User: How can a binder hold a site that mixes charged side chains, greasy patches and exposed backbone? The target is bacterial adenosylmethionine decarboxylase, and the binder is a nanobody.

Target: MVAGVYRGRHLLIDCNEVPRSVCLDDQGVLDAMARAARRAGATVISQVRYRFGHESAPGFTAMVLLDESHCSAHSYADLGQIALDIFTCGKTSPQAILEHLREEIDLGSITTRQLERFSLEEGPAADGQNSETHREEQANP

Starting nanobody: QVQLQESGGGLVQPGGSLRLSCAASGSDSEFLFMGWYRQPPGKQREWVATIDSEGDAHYADSVKGRFAISRDNAKNTVYLQMNDLKPEDTAVYYCNALGEYQNSWGQGTQVTVSS

Modelled complex:
């Protein structure tokens, strides 16, 4: 019996044309991420932010630790960009977190991809045993 | 390059129903998420419902159980069935389609729930 493999969903969001004031607002973005996660039904465990130092390009990293999940943001203030990640296992939809966050802060123009982590396909029938056709009969319900 | 056209808004009494639709035209891009947002008078735009390309739907708490989102992939169209409408549902409703390369918004359709 295979055990220990679990599905997660990783939503990757590229935010462009983000106002510089948002890209420099590490506390505000962190707080909005935490509120968005709570509104989506997640439990917030911890929050951390770091505004980049004087020798780095301006921006920040912000992360919210959730029960069985996490969110992060990496800001590129000179470019007006934020790289936003939302990873969830279980019931919380990463998309619901994104929707609540979009309501609170100006993420500019966004595009997104979703990756499934650790496919849960029951990989057993790898040898090409074609599923038989119904003998149907099978009426549909 | 992708254009979204909402329809179905209007004036309805409390307890009534409306069905909004939003058709995407232009390039044949597929969108990961299609959804509905609304902007009540004097308030910020808020999320209502979203549906992904496989039909998995999610709703804001304020509309759960009263609204149903659905999607017709053949027509590249998303629908919002709104039942048991209340005065607080009054808003301009906007369609959004979101994918890896595109993020498009419609022009909005007014929904007014008033006696």
């Amino acid at each position: 019996m295979v055990a220990g493999v679990y599905r997660g969903r990783h939503l990757l969001i590229d935010c462009n044309e983000v106002p510089r004031s948002v890209c420099l607002d590490d506390q505000g973005v962190l707080d909005a991420m935490a509120r968005a996660a709570r509104r989506a039904g997640a439990t917030v465990i911890s929050q951390v932010r770091y505004r980049f130092g004087h020798e780095s390009a301006p921006g920040f990293t912000a992360m919210v630790l959730l029960d069985e999940s996490h969110c992060s943001a990496h800001s590129y203030a000179d470019l007006g960009q934020i790289a936003l990640d939302i990873f969830t296992c279980g019931k919380t939809s990463p998309q619901a977190i994104l929707e609540h966050l979009r309501e609170e802060i100006d993420l500019g123009s966004i595009t997104t991809r979703q990756l499934e982590r650790f496919s849960l396909e029951e990989g057993p029938a790898a040898d090409g045993q074609n599923s038989e056709t119904h003998r149907e009969e099978q009426a549909n319900p | 390059q992708v254009q979204l056209q909402e329809s179905g808004g209007g004036l309805v009494q409390p307890g009534g129903s409306l069905r909004l639709s939003c058709a995407a035209s232009g390039s044949d891009s597929e969108f990961l998420f299609m959804g509905w947002y609304r902007q009540p008078p004097g308030k910020q735009r808020e999320w209502v419902a979203t549906i992904d390309s496989e039909g998995d739907a999610h709703y804001a708490d304020s509309v759960k159980g009263r609204f149903a989102i659905s999607r017709d992939n053949a027509k590249n169209t998303v629908y919002l069935q709104m039942n048991d409408l209340k005065p607080e549902d009054t808003a301009v409703y906007y369609c959004n389609a979101l994918g890896e390369y595109q993020n498009s918004w419609g022009q909005g359709t007014q929904v007014t729930v008033s006696s």

Advisor: It needs several kinds of chemistry. Numbering each chain sequentially, binder Tyr37, Trp47 and Thr50 meet the target helix around Glu99. The binder's CDR3 loop follows the target strand from Ile110 to Arg113, and binder Phe33 spans helix and strands. Every structure and outcome here is computed, with no measurements behind it. Each candidate is compared with its parent, the best design so far.

User: Binder Asp56, in CDR2, has no lasting target contact. Does Asp56Glu weaken or strengthen the grip?

Advisor: It strengthens the predicted grip, and this candidate becomes the parent. Glu56 forms a salt bridge with target Arg9. The extra methylene probably brings the same negative charge within reach.

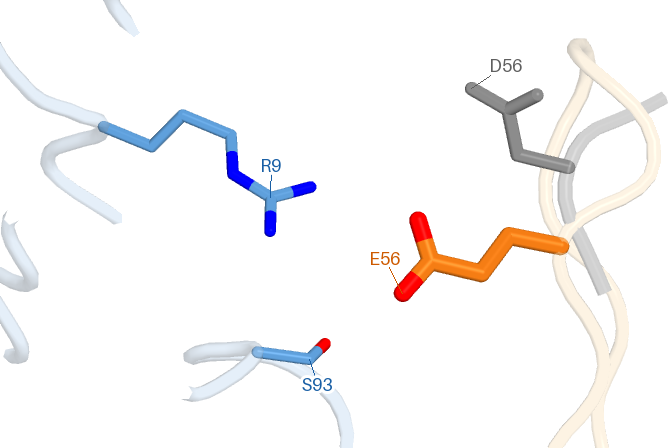
Asp56Glu near target Arg9 and Ser93, with the old side chain gray, the new one orange and target residues blue. Throughout, dashed lines are the polar contacts of just the one model drawn; a bond that most other predictions lack is treated as absent in the text.

User: Binder Gly99, in CDR3, hydrogen-bonds to target Thr112, backbone to backbone. Does Gly99Ala improve binding?

Advisor: No, predicted binding is far worse, so the parent stays. No reliable bound arrangement emerges. Even a methyl group may crowd the strand pairing, or the loop may need backbone angles that favor glycine.

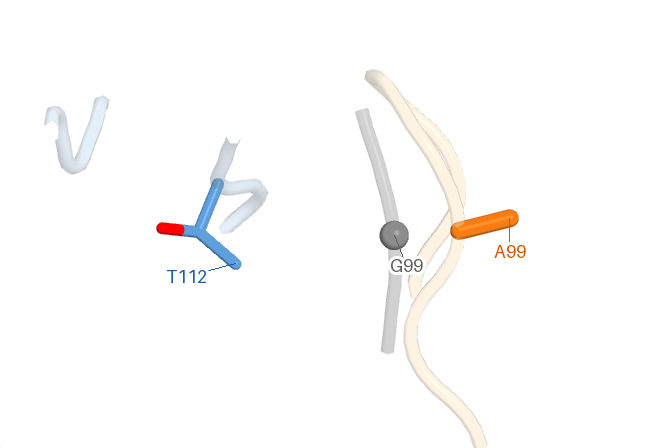
Gly99Ala overlaid on the parent's pose, with target Thr112.

User: Binder Gln102, in CDR3, only grazes target Thr111. Does Gln102Leu bind less well than the parent?

Advisor: Yes, far less well in the prediction, and it is dropped. The nanobody can no longer be placed with confidence. So faint a contact does not explain so large a loss.

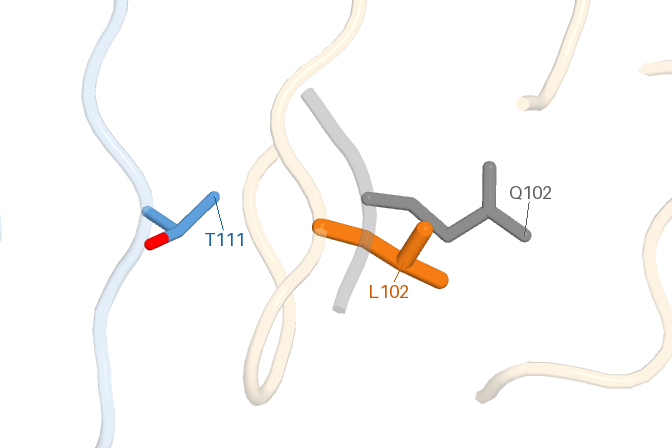
Gln102Leu beside target Thr111.

User: In CDR2, binder Glu56 pairs with target Arg9, while binder His58 rests against target Ser93, Gln95 and Ala96. Up, down or flat: how does Glu56Lys+His58Phe affect binding?

Advisor: Sharply down, as computed, with no dependable pose, so neither replacement stays. Lysine would put a positive charge near target Arg9, making repulsion plausible, but the phenylalanine's share cannot be separated out.

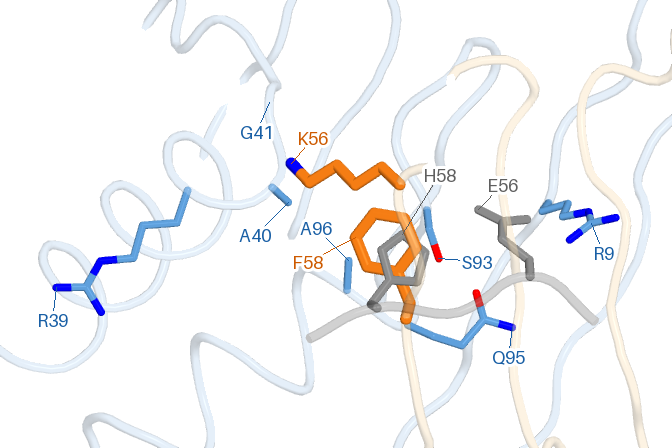
Glu56Lys+His58Phe with nearby target residues, including Arg9, Ser93, Gln95 and Ala96.

User: Binder Asn103, in CDR3, lies against target Ile110 and hydrogen-bonds to its backbone. Does Asn103Glu loosen or tighten the hold?

Advisor: It tightens the modelled hold and is carried forward. Binder Glu103 forms a salt bridge with target Arg102. The old Ile110 contacts go, as does binder Tyr37's hydrogen bond to that arginine. Binder Thr50 and His58 also stop packing against target Glu99 and Gln95, respectively. The new charge pair apparently outweighs these losses.

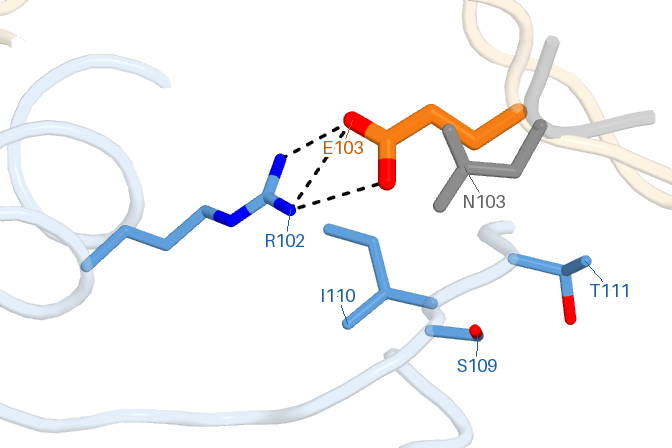
Asn103Glu with target Arg102, Ser109, Ile110 and Thr111.

User: Binder Leu32, in CDR1, brushes target Leu11, Thr112, Arg113 and Gln114. Does Leu32Phe improve binding?

Advisor: No, it makes predicted binding worse, and leucine stays. The ring settles against target Thr112 and Arg113, but the nanobody shifts. Making room for the bulk may compromise the fit elsewhere.

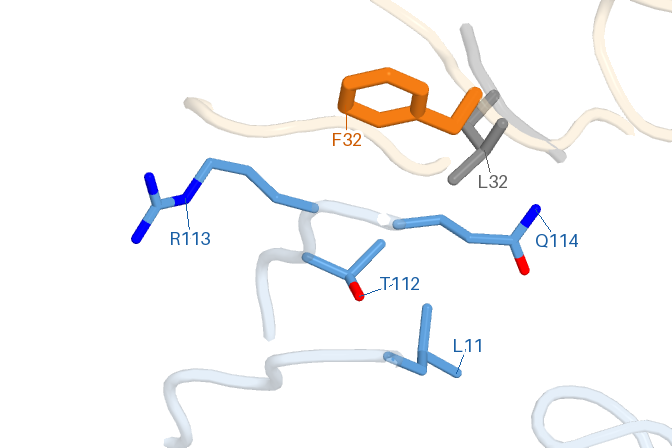
Leu32Phe among target Leu11, Thr112, Arg113 and Gln114.

User: Binder Gly99 still shares its backbone hydrogen bond with target Thr112. Does Gly99Pro bind less well than the parent?

Advisor: Yes, it is expected to bind far less well, and is discarded. No convincing complex appears. Proline lacks the amide hydrogen and restricts backbone rotation, either of which could spoil strand pairing.

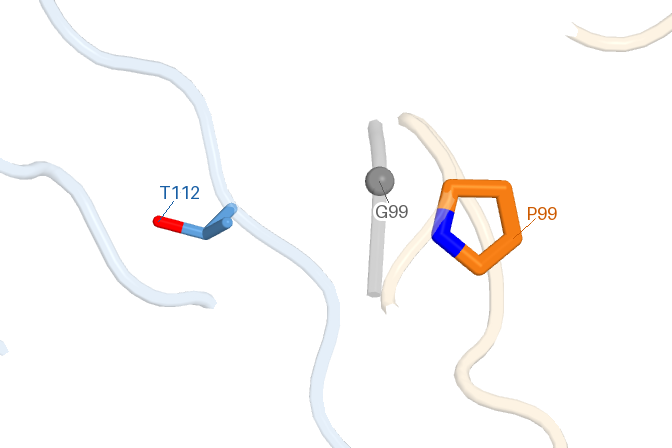
Gly99Pro superimposed on the parent's pose, with target Thr112.

User: For that same glycine, bonded to target Thr112, does Gly99Ser send binding up, down or leave it flat?

Advisor: Down in the prediction, so glycine remains. Ser99 keeps the backbone hydrogen bond, which suggests that a side chain here carries a cost even when pairing survives. Size alone cannot be the reason, since serine does less harm than the smaller alanine did in an earlier parent.

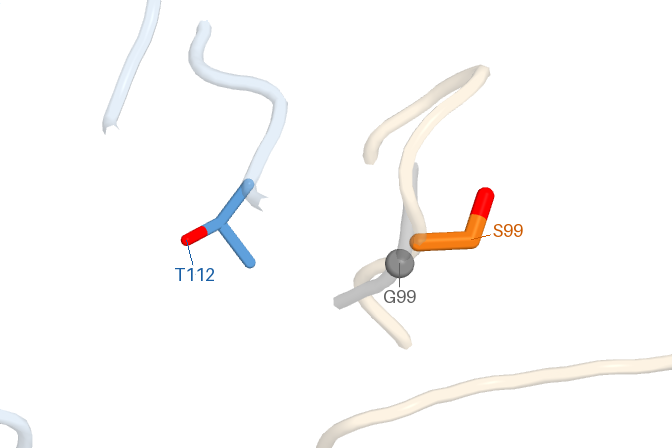
Gly99Ser beside target Thr112.

User: Binder His58 touches and hydrogen-bonds to target Ser93. Binder Leu98, in CDR3, lies across target Ile110, Thr111 and Thr112. Does His58Gly+Leu98Phe weaken or strengthen the grip?

Advisor: It greatly weakens the computed grip, and the parent stands. The bound position becomes uncertain. Glycine removes a contacting side chain, while phenylalanine may crowd the strand, so either or both could be responsible.

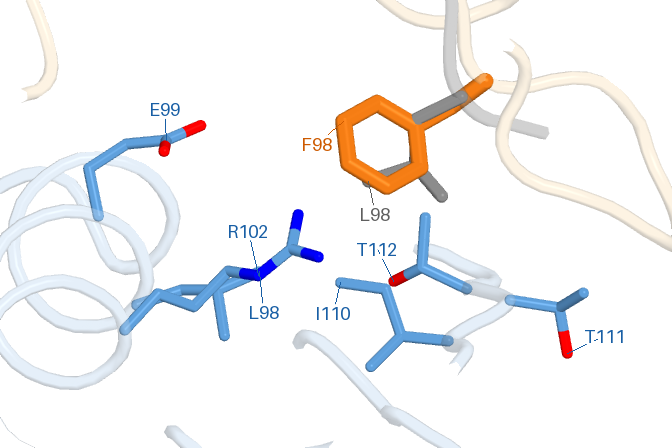
Leu98Phe overlaid on the parent's pose, with target residues including Arg102, Ile110, Thr111 and Thr112.

User: Binder Asp28, in CDR1, has no stable target contact, and binder His58 still engages target Ser93. Does Asp28Ile+His58Ile improve binding?

Advisor: Yes, predicted binding improves, and both replacements enter the parent. Ile28 finds no steady partner, while Ile58 nestles against target Gln95 and Ala96. Binder Glu103 gains a hydrogen bond to the backbone of target Ile110, and binder Thr50 loses one to target Gln95. Nonpolar packing against the helix is a plausible reason, but neither replacement is tested alone.

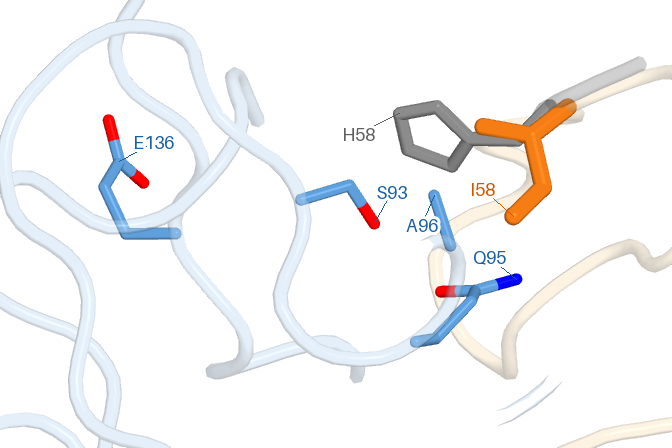
His58Ile with target Ser93, Gln95, Ala96 and Glu136.

User: Binder Ser29, in CDR1, makes no persistent target contact. Does Ser29Gly bind less well than the parent?

Advisor: No, about as well by prediction, and the parent is retained. Glycine also lacks a steady contact, so the missing side chain probably matters little to the interface.

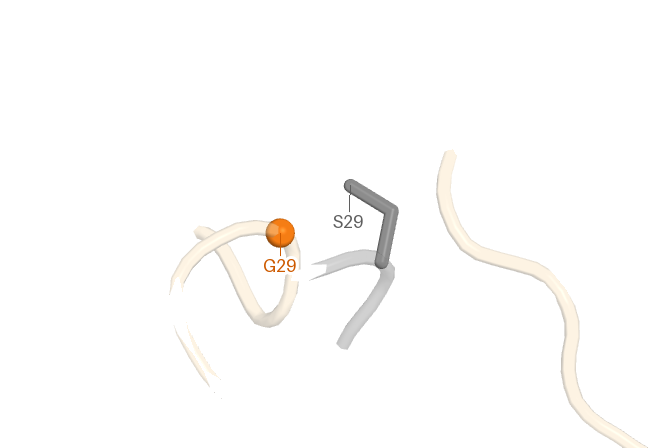
Ser29Gly, with no target residue close enough to draw.

User: Binder Glu54, in CDR2, also lacks a regular target partner. Up, down or flat for Glu54Gly?

Advisor: Flat, as modelled, so it is not adopted. Gly54 gains no contact. Removing an acid seems to cost little when it has no steady pairing with a positive charge.

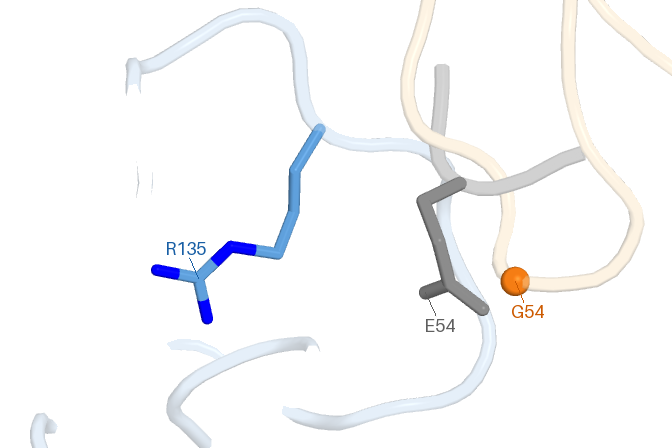
Glu54Gly with target Arg135.

User: Next door, binder Ser53 has no sustained target contact either. Does Ser53Thr weaken or strengthen the grip?

Advisor: Neither, the predicted grip is essentially unchanged, and serine stays. Threonine's extra methyl group apparently finds nothing on the target to rest against.

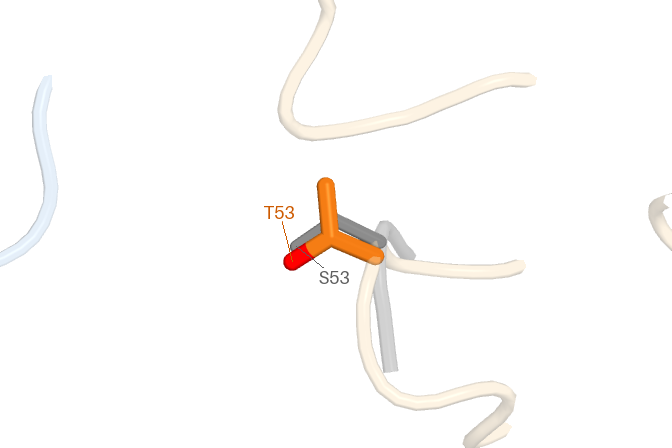
Ser53Thr, with no target residue near enough to show.

User: Binder Gln102 now lightly touches target Ile110 and Thr111. Does Gln102Glu improve binding?

Advisor: No, the computed effect is roughly neutral, and glutamine is kept. Glutamate makes the same glancing contacts. Together with the earlier leucine result, this suggests that the position prefers a polar, glutamine-shaped side chain, whether neutral or acidic.

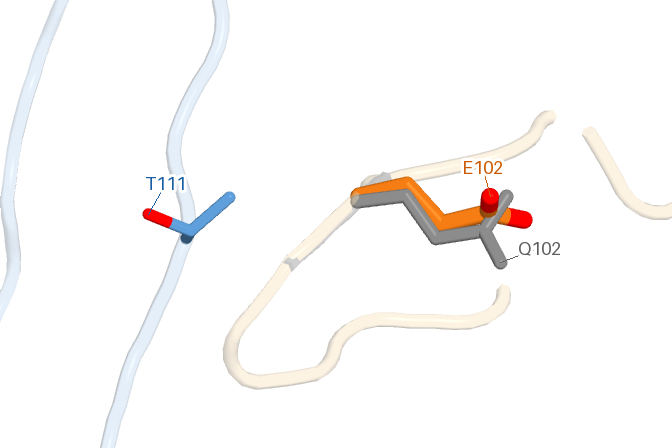
Gln102Glu beside target Thr111.

User: Binder Phe33, in CDR1, presses against target Leu11, Gln95 and Thr112, and binder Ile58 against target Gln95 and Ala96. Does Phe33Gln+Ile58Thr bind less well than the parent?

Advisor: Yes, far less well by prediction, so both are dropped. No trustworthy pose remains. Both replacements make nonpolar packing groups more polar, which probably undermines the patch around target Gln95, though their separate effects are unknown.

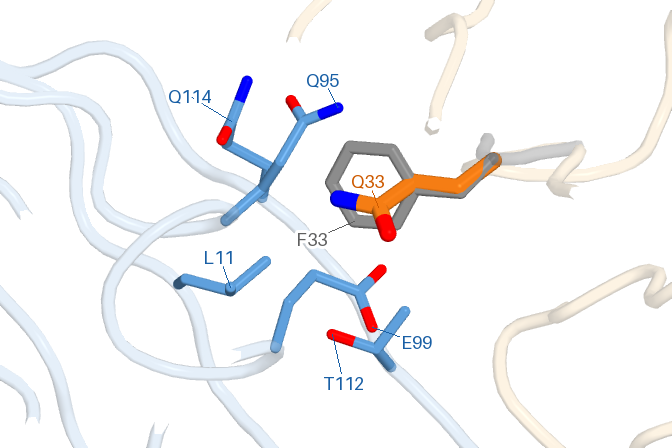
Phe33Gln overlaid on the parent's pose, with target Leu11, Gln95, Glu99, Thr112 and Gln114.

User: Binder Ile58 contacts target Gln95 and Ala96, and binder Gly99 pairs with the backbone of target Thr112. Up, down or flat for Ile58Thr+Gly99Leu?

Advisor: Steeply down in predicted binding, leaving the parent in place. The nanobody finds no well-defined position. Trouble from leucine would fit the other replacements of Gly99, but threonine may contribute too.

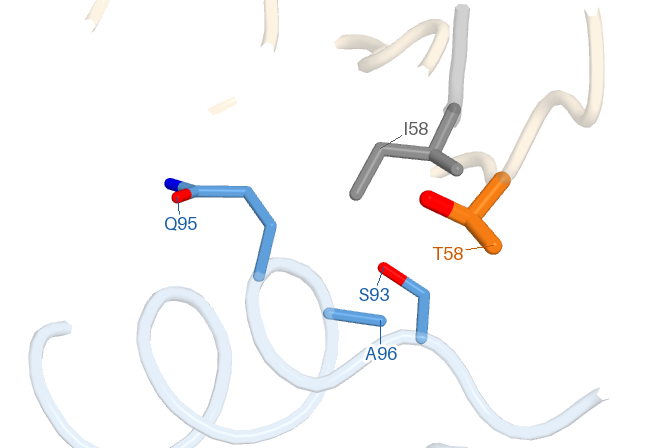
Ile58Thr with target Ser93, Gln95 and Ala96.

User: Which design comes out best overall?

Advisor: The one carrying Asp28Ile+Asp56Glu+His58Ile+Asn103Glu. It is predicted to bind far better than the start, and its interface is modelled with confidence.

Final nanobody: QVQLQESGGGLVQPGGSLRLSCAASGSISEFLFMGWYRQPPGKQREWVATIDSEGEAIYADSVKGRFAISRDNAKNTVYLQMNDLKPEDTAVYYCNALGEYQESWGQGTQVTVSS

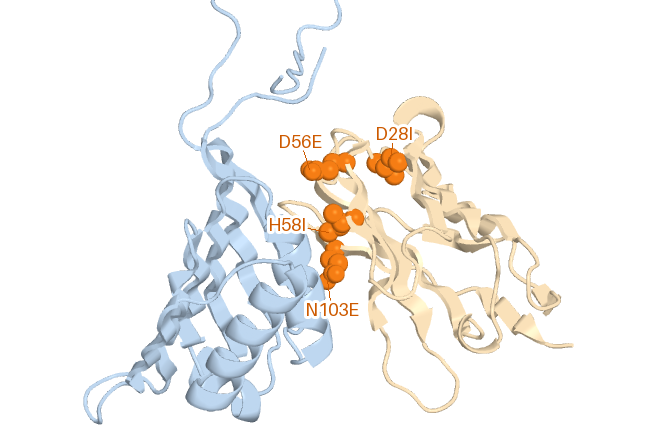
The final complex, with the target pale blue, the binder pale orange and side chains that differ from the start as orange spheres.

User: What does this target want from a binder?

Advisor: Along the strand, the predictions favor glycine at binder position 99, with its backbone and that of binder Glu100 bonded to target Thr112. Binder Leu98 packs alongside, and the ring of binder Phe33 covers target Leu11, Gln95 and Thr112.

On the helix, the modelled interface uses the hydroxyl-bearing binder Tyr37 and Thr50 to hydrogen-bond to target Glu99, and the broad ring of binder Trp47 to cover target Glu99, His100 and Glu103, though no candidate varies these positions. Nonpolar binder Ile58 fits against target Gln95 and Ala96, with its benefit seen only alongside Asp28Ile.

Around this core, the predictions favor acids long enough to reach arginines: binder Glu56, Glu100 and Glu103 pair with target Arg9, Arg113 and Arg102, respectively.

They disfavor replacing binder Gly99, or putting phenylalanine at binder position 32 or leucine at 102. With evidence only from paired replacements, they also caution against lysine at 56, phenylalanine at 98 and polar side chains at 33 and 58. The replacements tried at binder positions 29, 53 and 54, which lack steady contacts, make little predicted difference.